# Review of antibody Fv variants against POP5

The target is ribonuclease P/MRP protein subunit POP5 from Elapidae: MVRFRNRYFLCEIISEDPRCRQFIEERIVHSAVKNAVARIHGDFGAACCSNAFSVKYLNAYTRVVLFCCRKDFYRLLWSSLPFITQLENRSQHCSCSFNTLHVGGKLSLTRVCILIGHRERVTRKRTKQISLWESDIIEQEEKNSKGHK

The starting Fv, with residues numbered sequentially along each chain, is: VH: DVQLQESGPSLVKPSQTLSLTCSVTGDSIDSGSWSWIRKFPGNRLEYMGYVDLIDYTYYNPSLKSRISITRDTSKNQYYLDLNSVTTEDTATYYCANLEKSYWGQGTLVTVSA VL: DIVLTQSPATLSVTPGNSVSLSCRASQSIGFDLHWYQQKSHESPRLLIKYATTLASGIPSRFSGSGSGTDFTLSINSVETEDFGMYFCQQSYSMPLTFGGGTKLEIK

Predicted structure:
């Protein structure tokens, strides 16, 4: 049995572009991350990223993405995420940003389900107490993502 | 090639639980979101919900607390349970992955006494 | 819930002619609109994704246009294999919803 040491990145893709959801697919998102790593860390970073990270989960409805990355390369990936400003498909592009919700060696299903479920309840217009709770979560996530300025 | 196949009873009595299985071959349910969709007599389609790789679920509010979608990754299957059925639940039920454009062939379930 | 209204309900056409099918959303959904074909006793087949993008393996005589609330599926030079039901589906917000369908039949 082989034991791999991995880091998981739970991210939300944020965009005001009405076309954005059509760009949220595995190939496009993987390329965006790889290109950002190459821009920030050069060809060495891009080569490491090609062999060391994968898109494990992607949901275009919730705009949530899960990356799995080897522990040895996770700092390269994490430092590059804030520099993703668009998704590209052929000659078209969509402005966006990646908001990192969680990074860890294992994924807490309860915490992730709460974050995803909270956003789904808001879209169903059950908002009073939940919107106050959601504001606290969003503020906390914004502080985390701004740590790379 | 990827195939999705629905299985389960074709006749269910009112007040019972409708239970269906989607068997997936050619791809793994450990990635993506796996949905149930039904088509009523008269060609009206209704999205019922999904389960994803972290067992997060979404259920259509129209089904309220009657619906449960679960999965078993060791069998590469996912399931629909619909409680307290009535004749209004008579429909053709499809399993699907909409992001990958996978659809099962559909199974007709009739709810009658 | 977002309501999708398809028109006409039935469209009769002679093979070789071109047709347009309409789908209107009750609110703006950007480009999050998809078109499906469903023939008798078959599962739905994706034709157009995100309003304008032709799905893999779909003939180029199919095309989609529109954004916001008004969307059109066009079939240039209808072939006999094209007869059947056509549905639009939105993915802008949950629950996902479908239009009532347009039946394309031989004239």
């Amino acid at each position: 049995m082989v034991r791999f040491r991995n880091r998981y990145f739970l991210c939300e893709i944020i965009s005001e572009d009405p076309r954005c959801r059509q760009f949220i697919e595995e190939r496009i998102v993987h390329s965006a991350v790889k290109n950002a790593v190459a821009r920030i860390h050069g060809d060495f970073g891009a080569a490491c990223c090609s062999n060391a990270f994968s898109v494990k989960y992607l949901n275009a409805y919730t705009r949530v993405v899960l990356f799995c990355c080897r522990k040895d390369f996770y700092r390269l990936l994490w430092s590059s995420l804030p520099f993703i400003t668009q998704l590209e498909n052929r000659s078209q592009h969509c402005s966006c940003s990646f908001n990192t919700l969680h990074v860890g060696g294992k994924l807490s299903l309860t915490r992730v389900c709460i974050l995803i479920g909270h956003r789904e309840r808001v879209t169903r217009k059950r908002t009073k107490q939940i919107s106050l709770w959601e504001s606290d979560i969003i503020e906390q996530e914004e502080k985390n993502s701004k740590g790379h300025k | 090639d990827v195939q999705l196949q629905e299985s389960g009873p074709s006749l269910v009595k009112p007040s019972q639980t409708l239970s269906l299985t989607c068997s997936v071959t050619g791809d793994s349910i450990d990635s993506g979101s796996w949905s149930w969709i039904r088509k009523f007599p008269g060609n009206r389609l209704e999205y019922m919900g999904y389960v994803d790789l972290i067992d997060y679920t979404y259920y259509n509010p129209s089904l309220k607390s009657r619906i449960s979608i679960t999965r078993d990754t060791s069998k590469n299957q996912y399931y629909l349970d619909l409680n307290s059925v009535t004749t209004e639940d008579t429909a053709t039920y499809y399993c699907a992955n909409l992001e990958k454009s996978y659809w099962g062939q559909g199974t007709l379930v009739t709810v009658s006494a | 819930d977002i309501v999708l209204t398809q028109s006409p309900a039935t469209l009769s056409v002679t093979p070789g002619n071109s047709v347009s099918l309409s789908c209107r959303a009750s609110q703006s959904i950007g480009f999050d609109l998809h078109w499906y074909q469903q023939k008798s006793h078959e599962s739905p087949r994706l034709l157009i994704k995100y309003a304008t993008t032709l799905a893999s393996g779909i003939p180029s005589r199919f095309s989609g246009s529109g954004s916001g609330t008004d969307f059109t599926l066009s079939i240039n030079s209808v072939e006999t294999e094209d007869f059947g039901m056509y549905f639009c589906q939105q993915s802008y917000s949950m629950p996902l919803t479908f239009g009532g369908g347009t039946k394309l039949e031989i004239k």

All structures and binding effects described here are computed, and none has been measured.

Variant 1. Heavy-chain Glu99Gln/Ser101Gly with light-chain Ser91Leu is predicted to bind far better than the starting design. In CDR-H3, Gln99 lies against target Tyr61 as the glutamate did, but without the charge, and position 101 makes no steady contact before or after. In CDR-L3, Ser91 only grazed target Arg21 and Tyr61, whereas Leu91 hydrogen bonds to Arg21 through its backbone. The pose shifts, adding hydrogen bonds from heavy-chain Asp52 to target Asn59 and between the backbones of light-chain Phe31 and target Pro18. The gain may come from this reseating, though no single mutation can be credited. All three carry forward in the running best.

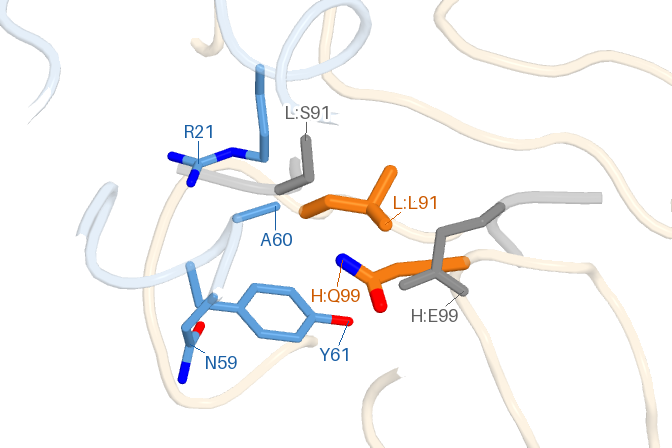
Heavy-chain Glu99Gln and light-chain Ser91Leu near target Arg21, Asn59, Ala60 and Tyr61, with old side chains in gray, new ones in orange and target residues in blue. The close-ups each come from a single predicted structure, whose polar contacts are dashed; some don't hold up in repeat predictions, and the text doesn't count them.

Variant 2. With heavy-chain Ser33Pro, computed binding goes up. This CDR-H1 position packs against target Tyr61 as either residue, and heavy-chain Ile54 now also reaches target Cys113. Proline restricts the backbone and offers a nonpolar ring in place of a hydroxyl, which plausibly suits an aromatic neighbor. Pro33 joins the running best.

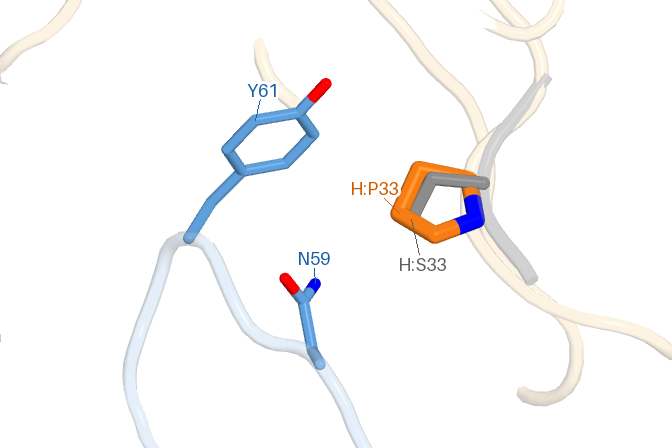
Heavy-chain Ser33Pro beside target Asn59 and Tyr61, with the old binder laid onto the new pose.

Variant 3. Heavy-chain Asp52Arg with light-chain Phe31Arg/Leu91Asp is predicted to destabilize the complex greatly, and no reliable pose emerges. In the running best, Asp52 of CDR-H2 hydrogen bonds to Tyr57 and Asn59 on a target strand, Phe31 of CDR-L1 rests on target Pro18 and Arg19, and the Leu91 backbone bonds to target Arg21. An arginine at 52 is probably too long for the aspartate's bonds, and one at 31 would put positive charge beside Arg19. The effects cannot be separated, and the set is dropped.

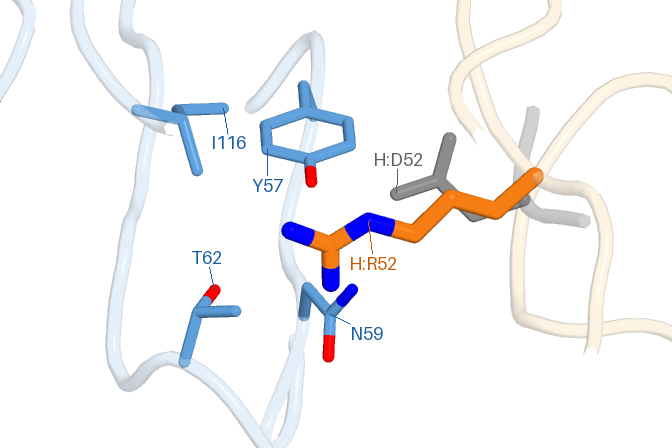
Heavy-chain Asp52Arg near target Tyr57, Asn59, Thr62 and Ile116, with the variant laid onto the earlier design's pose.

Variant 4. Light-chain Tyr50Trp is predicted to bind worse than the running best. Both aromatic side chains pack from CDR-L2 against Arg21 and Gln22 on a target helix, so the contacts do not explain the loss. The bulkier indole may simply fit this polar surface less well. Tyr50 stays.

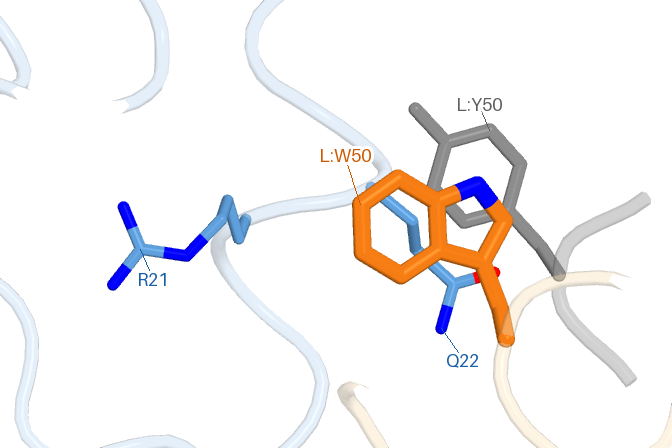
Light-chain Tyr50Trp beside target Arg21 and Gln22.

Variant 5. For heavy-chain Leu98Val with light-chain Asp32Ile/Leu96Asp, computed binding goes down sharply. Position 98 in CDR-H3 only brushes target Tyr61 either way. In CDR-L1, Ile32 still packs on target Arg21 but cannot form the salt bridge that Asp32 made. In CDR-L3, Asp96 keeps the leucine's contact with Tyr61 and adds a hydrogen bond, while bringing charge into a largely nonpolar cluster. The pose shifts: heavy-chain Pro33 reaches target Asn59, light-chain Lys49 pairs with target Glu25, and light-chain Phe31 leaves target Pro18. The new contacts apparently fail to repay the losses, and none of the mutations is kept.

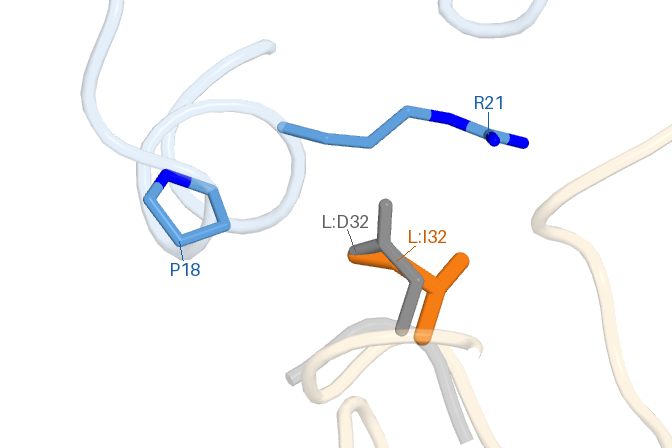
Light-chain Asp32Ile beside target Pro18 and Arg21.

Variant 6. Heavy-chain Gln99Leu with light-chain Phe31Asn/Asp32Asn is predicted to bind much worse, and the model cannot place the Fv with confidence. Gln99 has only glancing contact with target Ala60 and Tyr61 in the running best. The light-chain mutations remove both the ring that covers target Pro18 and Arg19 and the charge that pairs with target Arg21, so they seem the likelier cause. The running best is unchanged.

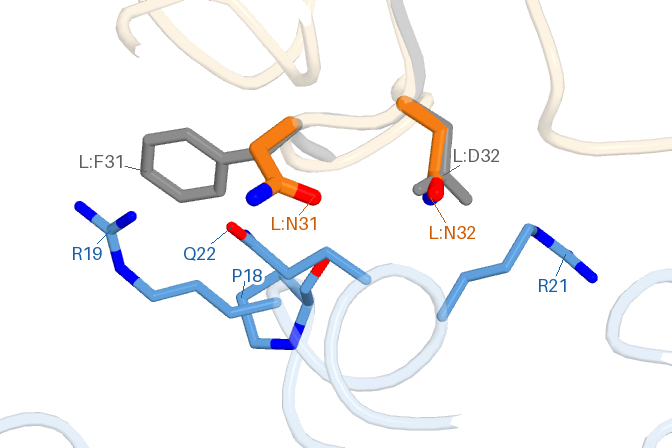
Light-chain Phe31Asn/Asp32Asn near target Pro18, Arg19, Arg21 and Gln22, with the variant laid onto the earlier design's pose.

Variant 7. Light-chain Met94Leu is predicted to destabilize the complex. Met94 in CDR-L3 packs against target Tyr61, but Leu94 holds no steady contact, and heavy-chain Ile54 also loses its contact with target Cys113. Although both side chains are hydrophobic, the longer, flexible methionine probably reaches the ring where branched leucine cannot. Met94 is retained.

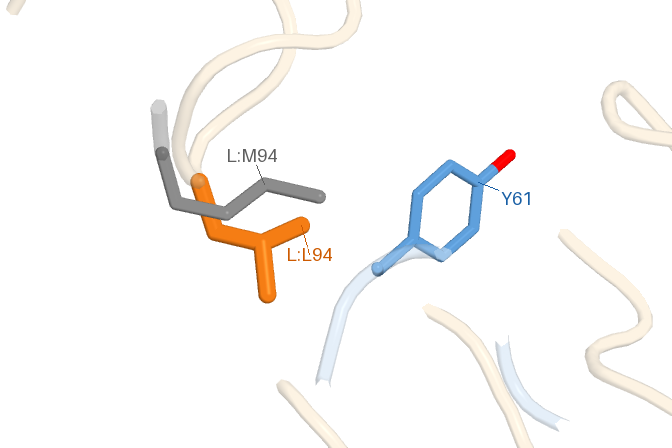
Light-chain Met94Leu beside target Tyr61.

Variant 8. Computed binding falls steeply with light-chain Asp32Glu. Glutamate keeps both the packing and the salt bridge with target Arg21, so the contacts alone do not account for the drop. One possibility is that the extra methylene forces a strained arrangement to make the same pairing. Negative charge is evidently not sufficient here, and Asp32 stays.

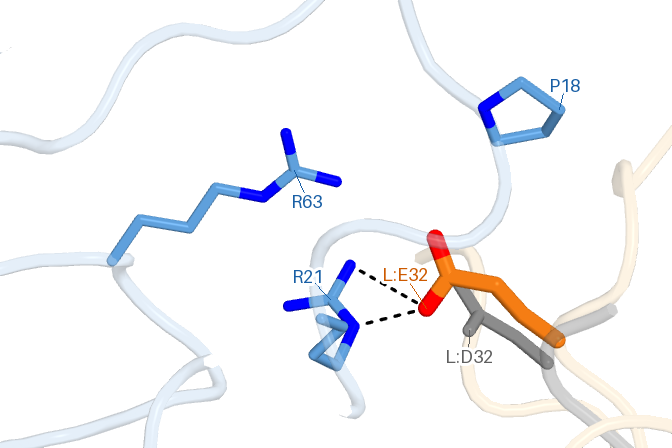
Light-chain Asp32Glu with target Pro18, Arg21 and Arg63.

Variant 9. Light-chain Asp32Asn, this time alone, is predicted to bind far worse and yields no dependable pose. Asparagine is nearly the same shape as aspartate but has no charge to pair with target Arg21. Together with variant 8, this suggests that the position needs both the charge and the short reach. The mutation could by itself account for the result of variant 6, and it is discarded.

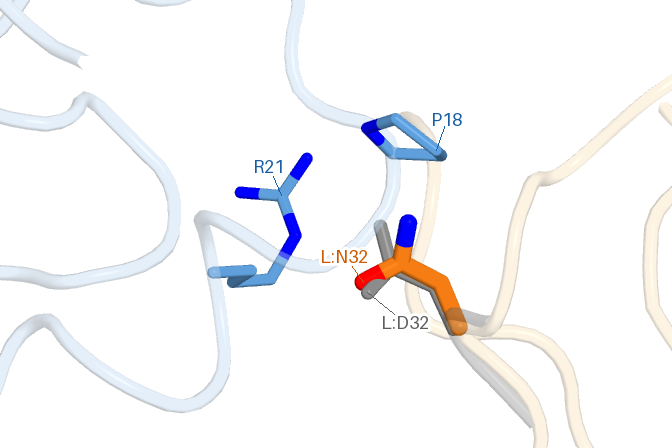
Light-chain Asp32Asn near target Pro18 and Arg21, with the variant laid onto the earlier design's pose.

Variant 10. Light-chain Phe31His lowers computed binding. Phenylalanine spans target Pro18 and Arg19, while histidine keeps only the contact with Arg19. Proline often packs well against aromatic faces, and the smaller, more polar imidazole probably covers this patch less effectively. The running best keeps Phe31.

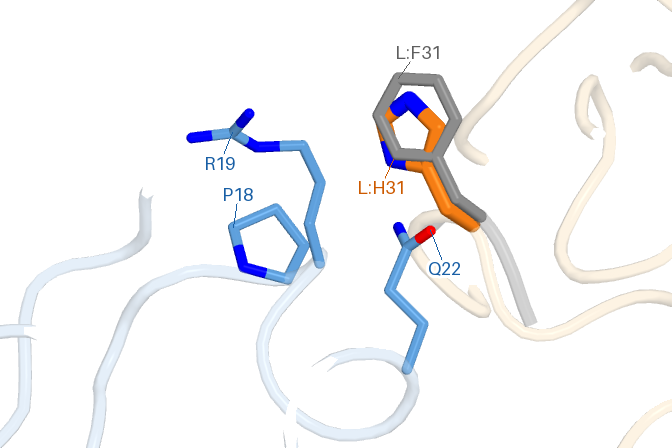
Light-chain Phe31His near target Pro18, Arg19 and Gln22.

Variant 11. Heavy-chain Leu53Gly is predicted to stabilize the complex. Leu53 in CDR-H2 packed against target Tyr57, which Gly53 now barely meets, while heavy-chain Pro33 gains contact with target Asn59. Removing the side chain, or freeing the backbone, may let the neighboring loops settle more closely onto the target strand. Gly53 becomes part of the running best.

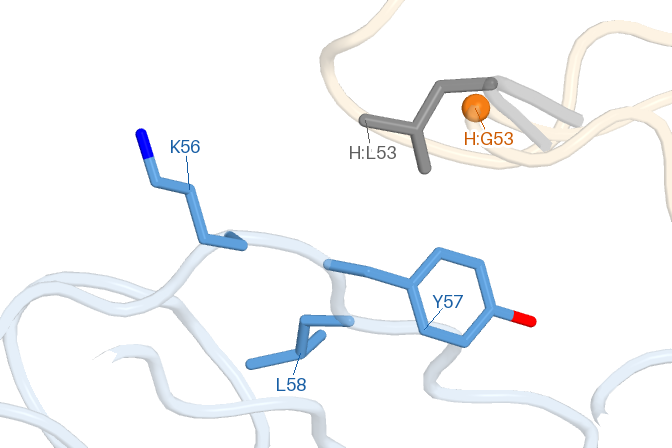
Heavy-chain Leu53Gly beside target Lys56, Tyr57 and Leu58.

Variant 12. Heavy-chain Gly53Tyr with light-chain Phe31Asn/Leu91Asn sends computed binding far down. Tyr53 packs on target Tyr57 and hydrogen bonds to the backbone of target Leu58. Asn31 trades the packing on target Pro18 and Arg19 for a hydrogen bond to target Gln22. Asn91 keeps the backbone bond to target Arg21, packs against it and also bonds to target Tyr61. Elsewhere, heavy-chain Tyr56 reaches target Thr62 and light-chain Tyr92 reaches Pro18, but heavy-chain Pro33 leaves target Asn59, and light-chain Asp32 and Tyr50 stop packing on Arg21. The added hydrogen bonds, which must compete with water, probably cannot offset the lost packing. The set is not carried forward.

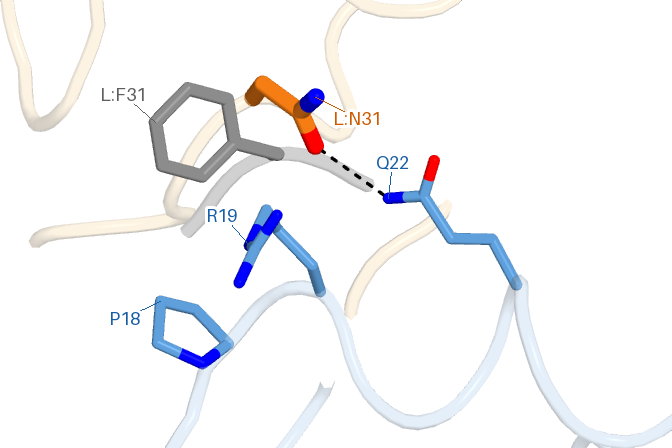
Light-chain Phe31Asn near target Pro18, Arg19 and Gln22.

Variant 13. Heavy-chain Tyr50Asn with light-chain Asp32Tyr/Tyr92Glu is predicted to destabilize the complex severely, leaving its pose uncertain. In the running best, heavy-chain Tyr50 of CDR-H2 hydrogen bonds to target Asn59 and packs on target Tyr61, a span that asparagine is probably too short to cover. Tyr92 of CDR-L3 bonds to target Arg21 through its backbone, so the role of its side chain is unclear. Losing Asp32 may be enough to explain the result, given variant 9. None of these mutations is adopted.

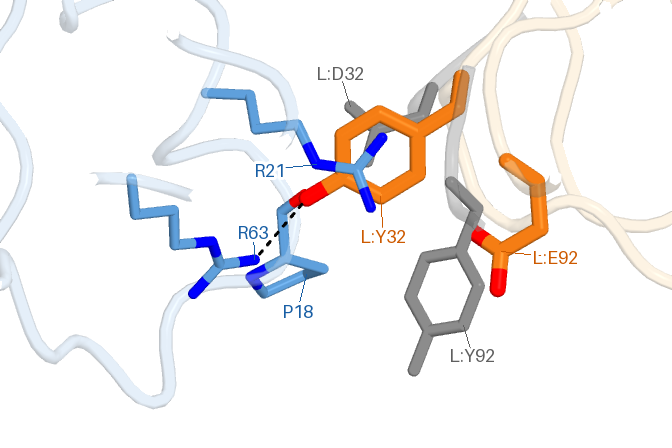
Light-chain Asp32Tyr/Tyr92Glu near target Pro18, Arg21 and Arg63, with the variant laid onto the earlier design's pose.

Variant 14. With heavy-chain Ile54Gly, the Fv is predicted to bind worse. Ile54 in CDR-H2 packs against target Tyr57 and against Leu109, Val112 and Cys113 on a target helix, whereas glycine makes no lasting contact. The pose shifts, and heavy-chain Ser31 and Gln99 hydrogen bond to the target backbone at Leu58, with Gln99 also bonding at Ala60. Meanwhile heavy-chain Tyr50 loses target Tyr61, and heavy-chain Tyr56 loses target Gly117. The isoleucine appears to be a hydrophobic anchor that these polar contacts do not replace, and it stays.

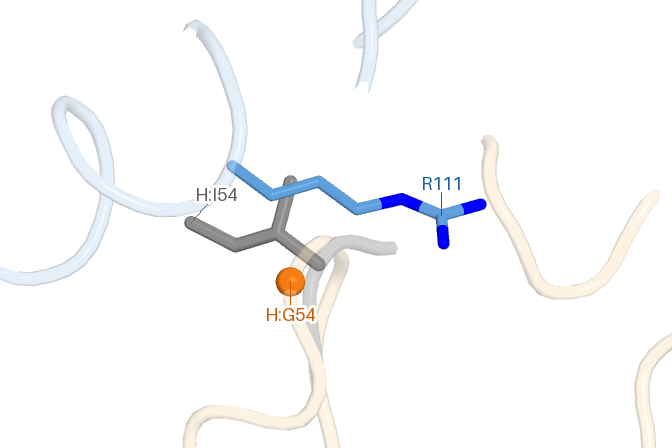
Heavy-chain Ile54Gly with target Arg111, the old binder laid onto the new pose.

Variant 15. Heavy-chain Tyr50Gln/Asp55Asn/Leu98Pro produces a large fall in computed binding. Gln50 only skims target Asn59 and Tyr61, losing the tyrosine's hydrogen bond and packing. Position 55 in CDR-H2 goes from faint contact with target Cys113 to no steady contact, and position 98 remains at the edge of Tyr61. Light-chain Leu91 gains packing on Tyr61, but heavy-chain Tyr56 comes off Cys113. The loss of Tyr50 is the most visible explanation, although proline could also distort CDR-H3. The running best stands.

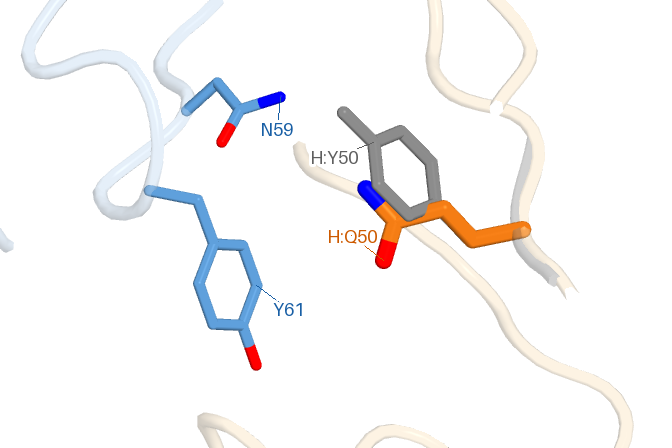
Heavy-chain Tyr50Gln beside target Asn59 and Tyr61, with the old binder laid onto the new pose.

The best design overall is variant 11, which carries heavy-chain Ser33Pro/Leu53Gly/Glu99Gln/Ser101Gly and light-chain Ser91Leu. It is predicted to bind far better than the starting Fv, with a confidently modelled interface.

Its sequence is: VH: DVQLQESGPSLVKPSQTLSLTCSVTGDSIDSGPWSWIRKFPGNRLEYMGYVDGIDYTYYNPSLKSRISITRDTSKNQYYLDLNSVTTEDTATYYCANLQKGYWGQGTLVTVSA VL: DIVLTQSPATLSVTPGNSVSLSCRASQSIGFDLHWYQQKSHESPRLLIKYATTLASGIPSRFSGSGSGTDFTLSINSVETEDFGMYFCQQLYSMPLTFGGGTKLEIK

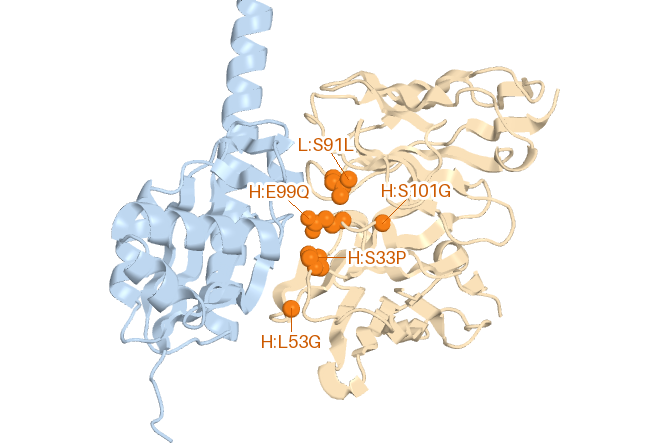
The whole final complex, with the target in pale blue, the binder in pale orange and the side chains that differ from the start as orange spheres.

Around target Arg21, the predictions favor a short, negatively charged side chain, specifically aspartate at light-chain 32, supported by backbone hydrogen bonds from light-chain Leu91 and Tyr92. Light-chain Tyr50 is preferred over tryptophan against target Arg21 and Gln22, and light-chain 31 does best with a nonpolar aromatic ring over target Pro18 and Arg19.

At target Tyr61, they favor a largely nonpolar surround of heavy-chain Pro33 and Tyr50 with light-chain Met94 and Leu96. The adjoining target strand takes hydrogen bonds, from heavy-chain Asp52 to Tyr57 and Asn59 and from heavy-chain Tyr50 to Asn59, with glycine preferred at heavy-chain 53. The target helix from Leu109 to Gly117 calls for hydrophobic packing, supplied by heavy-chain Ile54 and Tyr56. Support for heavy-chain Tyr50 and Asp52 and for light-chain Leu91, Tyr92 and Leu96 rests on contacts and combined mutations, and heavy-chain Tyr56 is never varied.

The predictions argue against lengthening or neutralizing light-chain Asp32, stripping the side chain from heavy-chain Ile54, and giving up established packing for extra hydrogen bonds. Even conservative substitutions at the light-chain contact positions lower computed binding, so shape and reach appear to matter here as much as chemical class.